Mutating an antibody Fv against the Borreliaceae ribosomal subunit interface protein

Target, the ribosomal subunit interface protein from Borreliaceae: MEPKIQTVNYSLNENEKNFILKKLEKFDTHIKKHIDNLKITIKKEHELFKLDAHIHFNWGKIIHIREDGKILLNLIDSAIARLYKTATKEKEKKNNK

Starting Fv, numbered sequentially along each chain: VH: QVQLVQSGAEVKKPGASVKVSCKAFGYTFTTYFIHWVRQAPGQGLEWVGWIEPDDGDTRYAQKFQGRVTMTRDTSISTAYMELSRLRSDDTAVYYCARPGSSEGGAFGSWGQGTMVTVSS VL: DIQMTQSPSSVSASVGDRVTIACQASQYVDINLNWYQQRPGKAPQLLIYAADYLGSGVPSRFSGSGSGTDFTLTINSLQPEDFATYYCQQSDDPPYTFGGGTKLEIK

This is the structural model for those sequences.
């Protein structure tokens, strides 16, 4: 899957962009097949980065996470891990009979 | 130009069943869930359930559990909703709807609706 | 099931007015709140998704706000074509329930 990445007051270099892509490619195939759209916004305010991410699932639910941090790669790692955990929980809820 | 085209109006007697179809155009049918929503005359909107066209998985509102069956035929890009043991209060317009790719979880595409009348 | 409470049930307003419609969920729905416009005899049409994003082709006089449980649809500078019924809907947890609707009447 290919995320839509937007930045505000910052420009991602190729290493940072590839870090995001590699983390997302490790998502379980059964979760990835249900992701219609993934949007990531990274904003820099002074020395603080803010990351906002939306997953739109093909059954109609949106999950939304928001984190901040001073070190961008640590923020990306933490935010994507939380995004994956939340997505896993939502897929289990969708399948709950 | 996503389009959902539904079967025509139906008139049924109490106790009968009805099967409404929803044919999809303009996208890959198996990539999005199909939802069904109904609206009794002069009333609000009521979610009936969904089907995942890829594997046929379904979820129904509790009110319809045991009376509704949602199916699909992927070879003709068509979803179906069958409601059994019809009663007069099942008289409604039945819509199929699909989440929008640009609109996330919201129903960006709707069928034109199918009026089902259950006469006493 | 998540109940959606919509208010008011009807409103009369003049062209050019600002109108607000409230929607409250019985449980936390995050941003999974959508607004639809339905004209008489027509299928509903998407206005707002994810609480505050405009649907495709929707005029900018429409706006949404809120998160969690309390949401608002605002119509700035009401136009004659805005005569319709408006529904909120949560898409957080099935059944994907709708509010009872708000009928907007032009004076």
């Amino acid at each position: 899957m290919e995320p839509k990445i937007q930045t505000v007051n910052y420009s991602l270099n190729e290493n940072e962009k590839n870090f995001i892509l590699k983390k997302l490619e490790k998502f379980d195939t059964h979760i990835k097949k249900h992701i219609d759209n993934l949007k990531i916004t990274i904003k820099k305010e002074h020395e603080l980065f803010k990351l906002d991410a939306h997953i739109h699932f093909n059954w109609g639910k949106i999950i939304h996470i928001r984190e901040d941090g001073k070190i961008l790669l640590n923020l990306i790692d933490s935010a994507i891990a939380r995004l994956y955990k939340t997505a896993t929980k939502e897929k289990e809820k969708k399948n709950n009979k | 130009q996503v389009q959902l085209v539904q079967s025509g109006a139906e008139v049924k007697k109490p106790g009968a069943s009805v099967k409404v179809s929803c044919k999809a155009f303009g996208y890959t049918f198996t990539t999005y869930f199909i939802h069904w929503v109904r609206q009794a005359p002069g009333q609000g909107l009521e979610w009936v359930g969904w089907i995942e066209p890829d594997d046929g998985d379904t979820r129904y509102a509790q009110k319809f559990q045991g009376r509704v069956t949602m199916t699909r035929d992927t070879s003709i890009s068509t979803a179906y909703m069958e409601l059994s043991r019809l009663r007069s209060d099942d008289t409604a317009v039945y819509y199929c709807a699909r989440p929008g790719s640009s609109e996330g979880g919201a129903f960006g595409s709707w069928g034109q609706g199918t009026m089902v009348t259950v006469s006493s | 099931d998540i109940q959606m409470t919509q208010s008011p049930s009807s409103v009369s307003a003049s062209v050019g007015d600002r109108v607000t419609i409230a929607c409250q969920a019985s449980q936390y729905v995050d941003i999974n709140l959508n607004w639809y416009q339905q004209r008489p005899g027509k299928a509903p049409q998407l206005l707002i998704y994810a609480a505050d994003y405009l649907g495709s082709g929707v005029p900018s006089r429409f706006s949404g706000s809120g998160s969690g449980t309390d949401f608002t649809l605002t119509i700035n500078s009401l136009q004659p074509e805005d005569f319709a019924t408006y529904y909120c809907q949560q898409s957080d947890d099935p059944p994907y329930t709708f509010g009872g609707g708000t009928k907007l009447e032009i004076k």

All structures and binding effects here were computed rather than measured, so they may be mistaken.

1. Within the binder, light-chain Y to R at position 96 was predicted to decrease affinity sharply. Y96 had only grazed target W59, G60 and K61, and the mutant could not be placed reliably on the target. A new positive charge so near target K61 may have been the problem. The starting design remained the baseline.

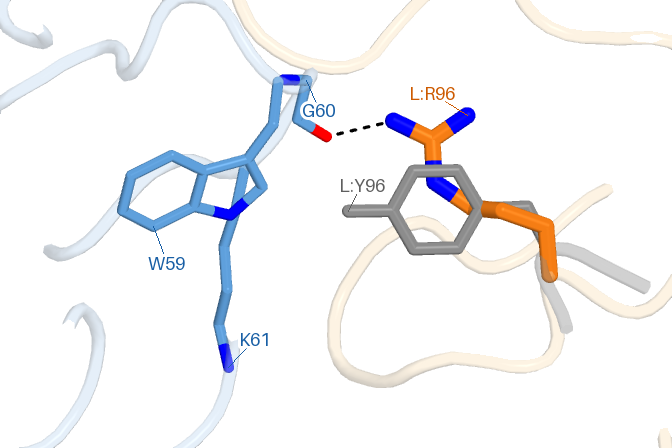
Light-chain Y to R at position 96 beside target W59, G60 and K61, with the old side chain in gray, the new one in orange and target residues in blue. Throughout, dashed lines are the polar contacts of just the one model drawn; only those that persist from model to model count as bonds in the text.

2. Basically, heavy-chain F to P at position 33 pushed predicted binding far downward. F33 had rested against target N58, W59 and K94 and shared a backbone-to-backbone hydrogen bond with N58. The mutant had no dependable pose and was dropped. Proline lacks both an aromatic ring and a backbone NH, so it probably could not fill that role.

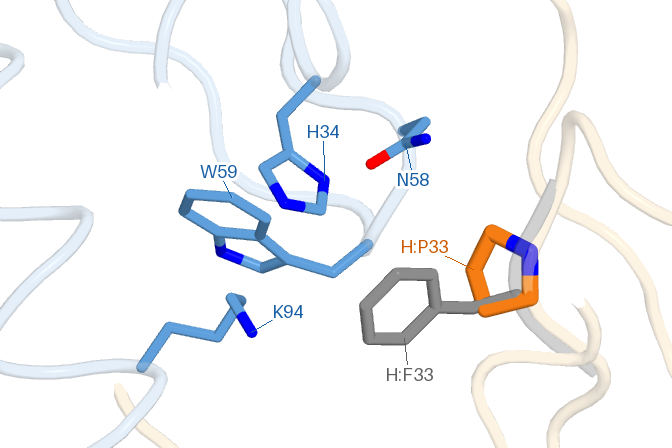
Heavy-chain F to P at position 33, with target H34, N58, W59 and K94.

3. The mutant with light-chain D to S at position 52 was expected to gain affinity. Neither residue at this CDR-L2 site made lasting contact with the target, so the contacts did not explain the gain. S52 became part of the baseline.

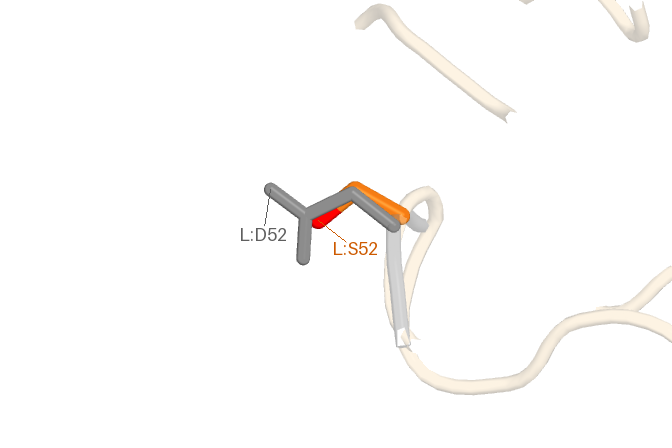
Light-chain D to S at position 52, with no target residue near enough to draw.

4. Once heavy-chain T to Y at position 31, P to Q at position 99 and E to S at position 103 were made, the modelled interaction was severely undermined. T31 had made a backbone hydrogen bond to target N58, P99 had sat against target W59 and G60, and E103 had brushed target H56. No reliable pose emerged, and no single mutation could be blamed. The baseline stayed.

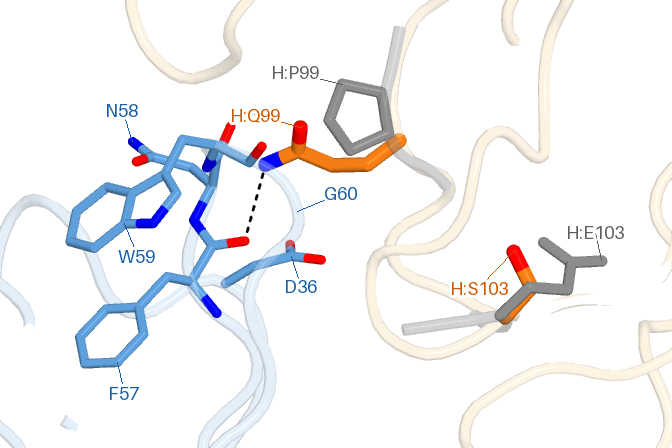
Heavy-chain P to Q at position 99 and E to S at position 103, with target D36, N58, W59 and G60.

5. Heavy-chain E to D at position 52 did not appreciably alter predicted affinity. E52 had formed salt bridges with target K33 and K94, whereas the shorter aspartate only just reached target H34. Heavy-chain D54 and D57, which paired with those lysines in the starting design, may have made the glutamate dispensable. The baseline kept E52.

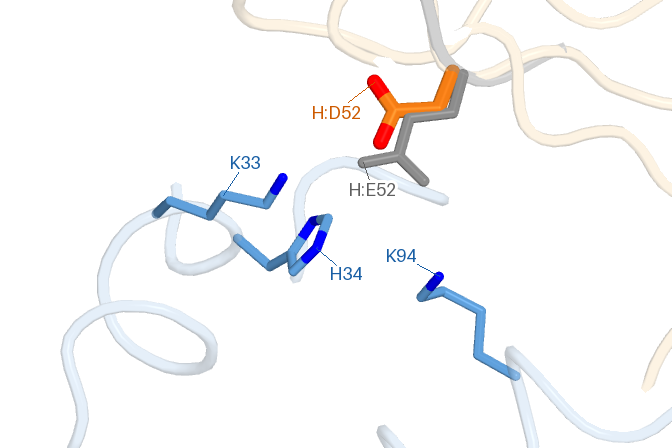
Heavy-chain E to D at position 52, with target K33, H34 and K94.

6. Together, heavy-chain G to L at position 104, light-chain N to S at position 32 and light-chain Y to G at position 53 pushed computed binding steeply downward. G104 had made a backbone hydrogen bond to target H56, N32 had leaned on target I62 and bonded to its backbone, and Y53 had skimmed target H54. Leucine might have crowded CDR-H3, but without a credible pose or separate mutants the cause stayed open. None was kept.

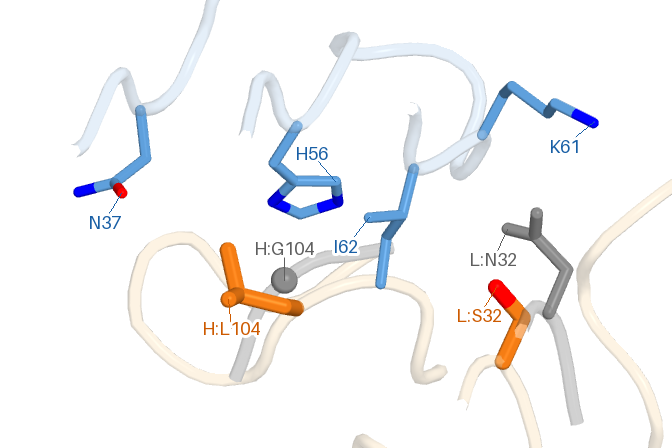
Heavy-chain G to L at position 104 and light-chain N to S at position 32, with target N37, H56, K61 and I62.

7. The mutant combining heavy-chain T to H at position 31, heavy-chain Y to N at position 32 and light-chain A to V at position 50 was predicted to lose affinity. H31 retained the backbone bond to target N58, and V50 fitted more closely against target I62. Heavy-chain S101 and light-chain D30 also gained packing, on target D36 and H64 respectively. However, Y32 had hydrogen-bonded to target D36 and covered both D36 and N58, which asparagine hardly reached. That loss plausibly outweighed the gains, and the baseline stood.

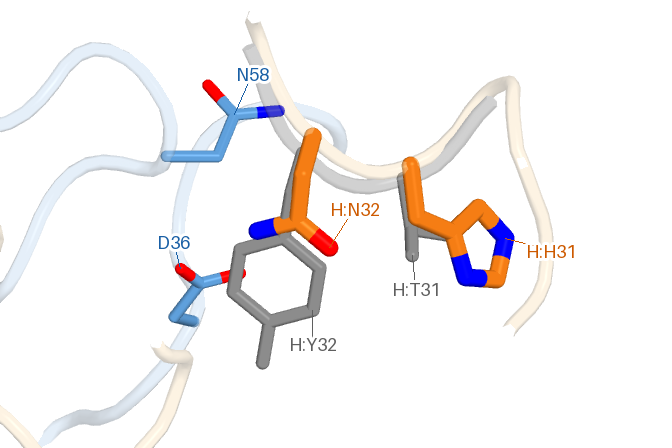
Heavy-chain Y to N at position 32 and T to H at position 31, with target D36 and N58.

8. Once heavy-chain A to Q at position 106 was made, the predicted interaction was strengthened. Alanine had scarcely met target G60, while glutamine lay against it and hydrogen-bonded to the backbone of target W59. Heavy-chain S102 also settled against target N37. A longer, neutral side chain ending in an amide seemed well suited to reaching this exposed backbone. Q106 joined the baseline.

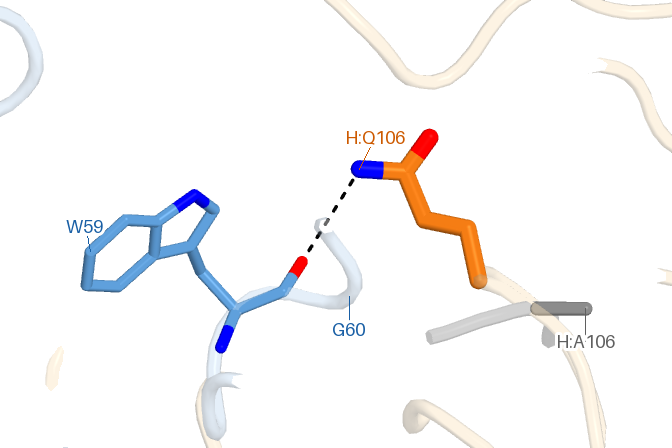
Heavy-chain A to Q at position 106, with target W59 and G60.

9. Within the binder, light-chain S to D at position 91 decreased computed affinity. Serine had lightly touched target G60 and K61. Aspartate made a backbone hydrogen bond to K61, and light-chain D92 gained a backbone bond and a salt bridge to target K93, but light-chain N32 lost its bond to the target I62 backbone. Another carboxylate beside light-chain D92 and D93 may have been costly to accommodate. The baseline was unchanged.

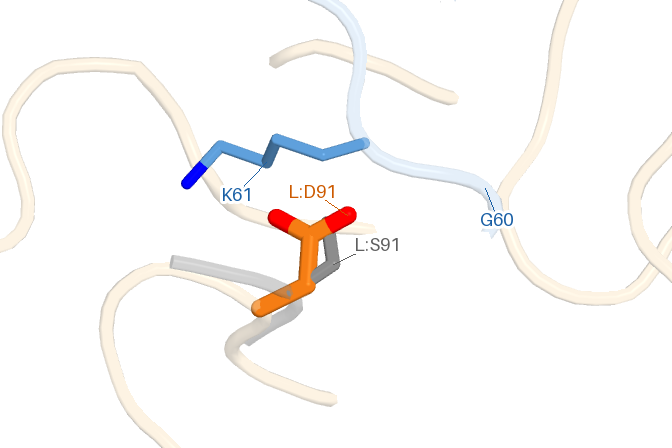
Light-chain S to D at position 91, with target G60 and K61.

10. Basically, heavy-chain Y to R at position 32, E to Y at position 52 and G to L at position 104, plus light-chain N to L at position 32, drove predicted binding far downward. These removed side chains that had bonded to target D36 (Y32), K33 and K94 (E52), and the I62 backbone (N32), while G104 had only grazed target H56. Losing so much polar pairing was a plausible cause, though there was no trustworthy pose to inspect. The set was discarded.

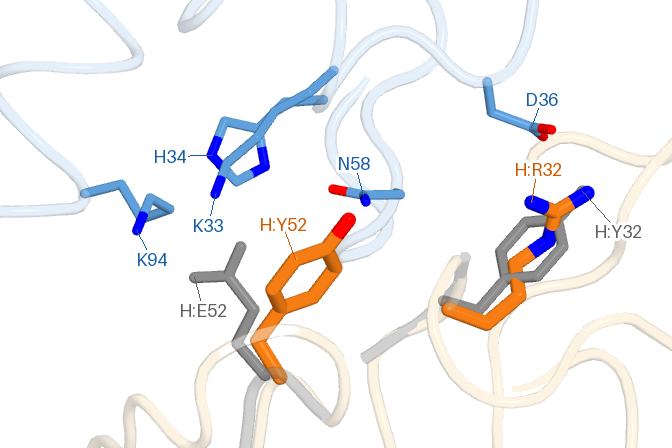
Heavy-chain E to Y at position 52 and Y to R at position 32, with target K33, D36, N58 and K94.

11. The mutant carrying heavy-chain W to L at position 50, P to F at position 99 and S to R at position 101, with light-chain Y to S at position 53, was expected to lose a great deal of affinity. L50 gave up tryptophan's packing against target K94, and F99 only skimmed target N58, W59 and G60, where proline had fitted against the latter two. R101 added a backbone bond to target D36, but S53 lost a faint contact with target H54. Packing also disappeared between heavy-chain Q106 and target G60, and between light-chain I31 and target H64. This suggested a poorer overall shape match, and the baseline stayed.

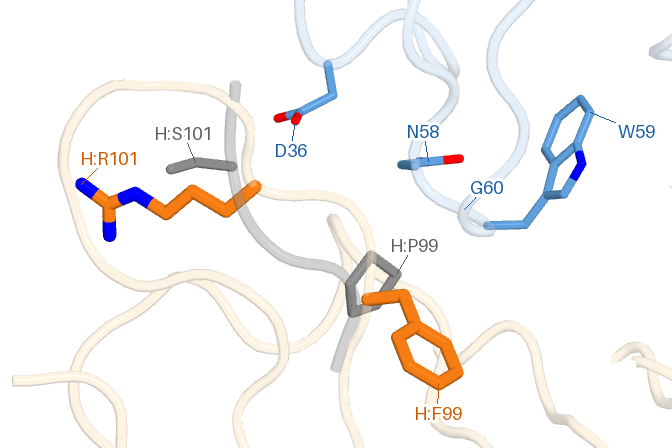
Heavy-chain P to F at position 99 and S to R at position 101, with target D36, N58, W59 and G60.

12. Once heavy-chain E to D at position 52, S to T at position 101 and G to V at position 108 were made alongside light-chain S to M at position 91, the modelled interaction was strengthened. Where the serines had made only glancing contact, T101 hydrogen-bonded to target D36 through backbone and side chain, and M91 pressed against target G60 with a backbone bond to K61. D52 lost the salt bridges to target K33 and K94, and V108 made no lasting contact. Heavy-chain Q106 traded packing on target G60 for a bond to H56, while light-chain D92 gained a backbone bond to target K93 but approached the like-charged E90. Heavy-chain S102 lost its packing on target N37, and light-chain N32 its bond to target I62. T101 and M91 looked the likeliest contributors, though neither was isolated here. All four mutations entered the baseline.

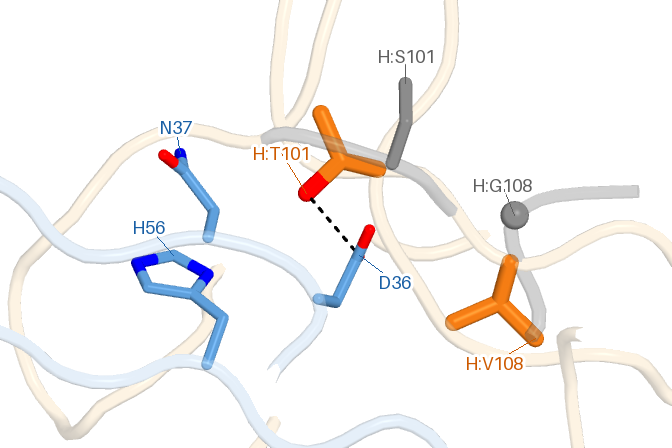
Heavy-chain S to T at position 101 and G to V at position 108, with target D36, N37 and H56.

13. In this baseline, heavy-chain F to P at position 33 greatly decreased predicted affinity. Proline still lay against target N58 and W59 but lost the backbone bond to N58 and the packing on H34 and K94. Heavy-chain D55, R59 and P99 lost interactions with target K33, K94 and G60 respectively. New salt bridges to target K93 and K94 and a restored bond to I62 apparently could not replace what the ring and backbone NH had supplied. F33 was retained.

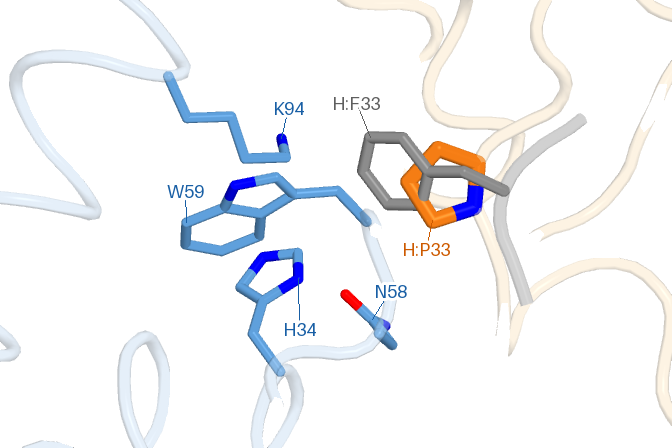
Heavy-chain F to P at position 33, with target H34, N58, W59 and K94.

14. Basically, heavy-chain T to S at position 31 left computed binding about where it was. The backbone hydrogen bond to target N58 persisted, as it had with histidine, suggesting that it depended little on the side chain. Heavy-chain T101 picked up packing against target D36 and N37 without evident benefit. The baseline kept T31.

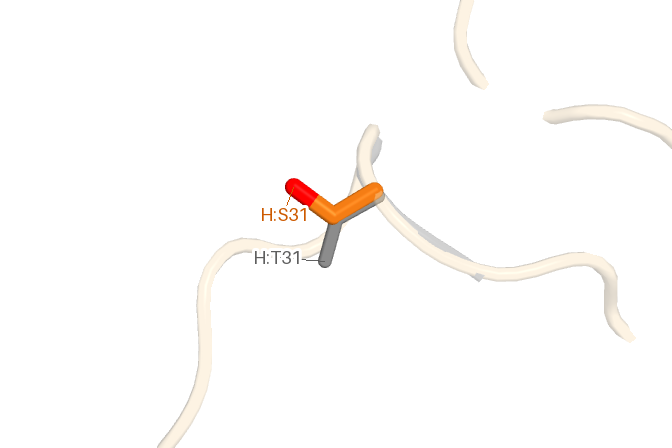
Heavy-chain T to S at position 31, with no target residue near enough to draw.

15. The mutant with light-chain M to E at position 91 was predicted to lose affinity. Glutamate kept the backbone bond to target K61 but not methionine's packing on target G60. Heavy-chain T101 and Q106 lost their bonds to target D36 and H56, although other residues gained contacts with target W59, G60 and K61. Taken with the aspartate result, this suggested that the site disfavored negative charge despite the nearby lysine. M91 stayed.

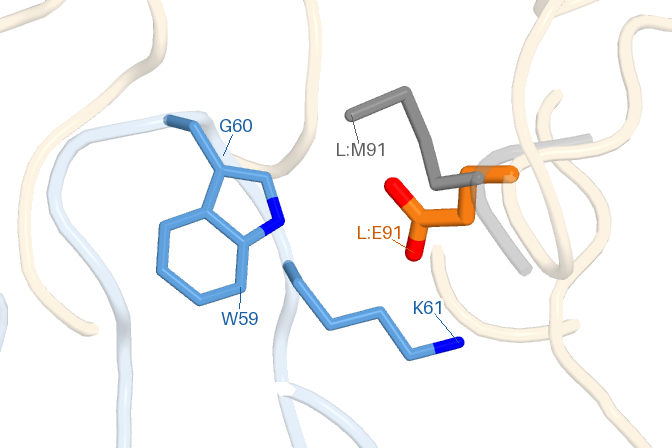
Light-chain M to E at position 91, with target W59, G60 and K61.

16. Once heavy-chain F to Y at position 33, light-chain I to H at position 31 and light-chain Y to L at position 96 were made, the predicted interaction was strengthened. Y33 preserved phenylalanine's contacts and added a hydrogen bond to target K94. H31 lost the packing on target H64, and L96 lost the hydrogen bond and packing that Y96 had by then made with target W59. Heavy-chain W50 now rested on W59, and heavy-chain D52 formed a salt bridge with target K33. Light-chain D92 no longer sat near target E90, while heavy-chain Q106 lost its bond to target H56. The Y33 hydroxyl may have helped, but its effect was not separated from the rest. All three mutations were kept.

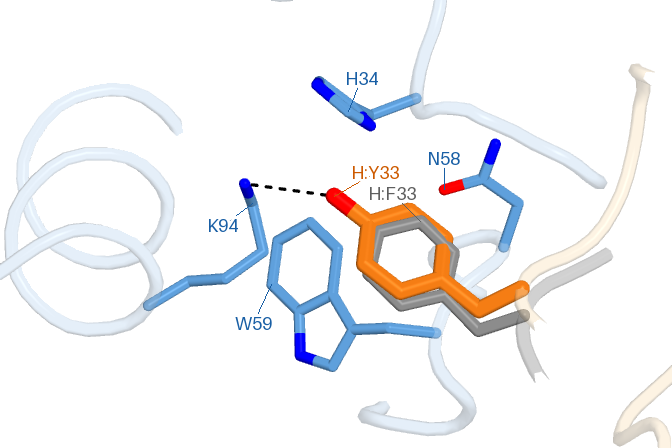
Heavy-chain F to Y at position 33, with target H34, N58, W59 and K94.

Mutant 16 was the best design overall, with a confidently modelled interface and far better predicted binding than the start. It carried heavy-chain Y33, D52, T101, Q106 and V108, and light-chain H31, S52, M91 and L96.

Final Fv: VH: QVQLVQSGAEVKKPGASVKVSCKAFGYTFTTYYIHWVRQAPGQGLEWVGWIDPDDGDTRYAQKFQGRVTMTRDTSISTAYMELSRLRSDDTAVYYCARPGTSEGGQFVSWGQGTMVTVSS VL: DIQMTQSPSSVSASVGDRVTIACQASQYVDHNLNWYQQRPGKAPQLLIYAASYLGSGVPSRFSGSGSGTDFTLTINSLQPEDFATYYCQQMDDPPLTFGGGTKLEIK

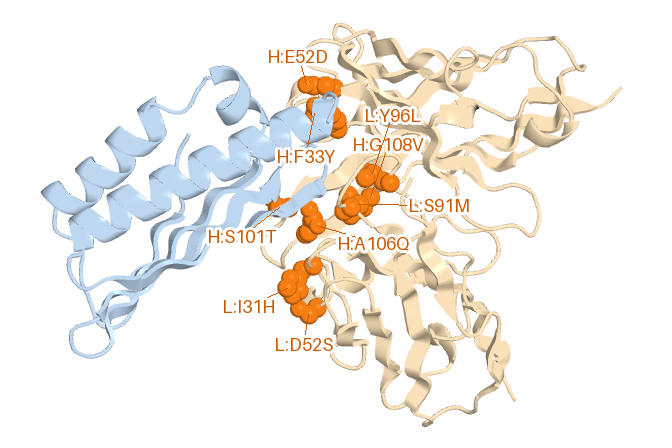
The whole final complex, with the target in pale blue, the binder in pale orange and side chains that differ from the start as orange spheres.

The predictions favored a close fit around target N58 to K61. On the heavy chain, that meant aromatics at 32, 33 and 50, a compact proline at 99, and neutral hydrogen-bonding side chains: H35 and Q106 for the target backbone, and Y32 and T101 for target D36. On the light chain, uncharged methionine at 91 suited target G60. Acidic residues were favored where they could pair with lysines, with heavy-chain 52, 54 and 55 facing target K33 and light-chain 92 facing target K61 and K93.

The clearest things to avoid, by these predictions, were proline at heavy-chain 33, arginine at light-chain 96 and an acid at light-chain 91. Replacing heavy-chain Y32, W50, P99 or G104, or light-chain N32 or Y53, also looked risky, although that evidence came only from combined mutations.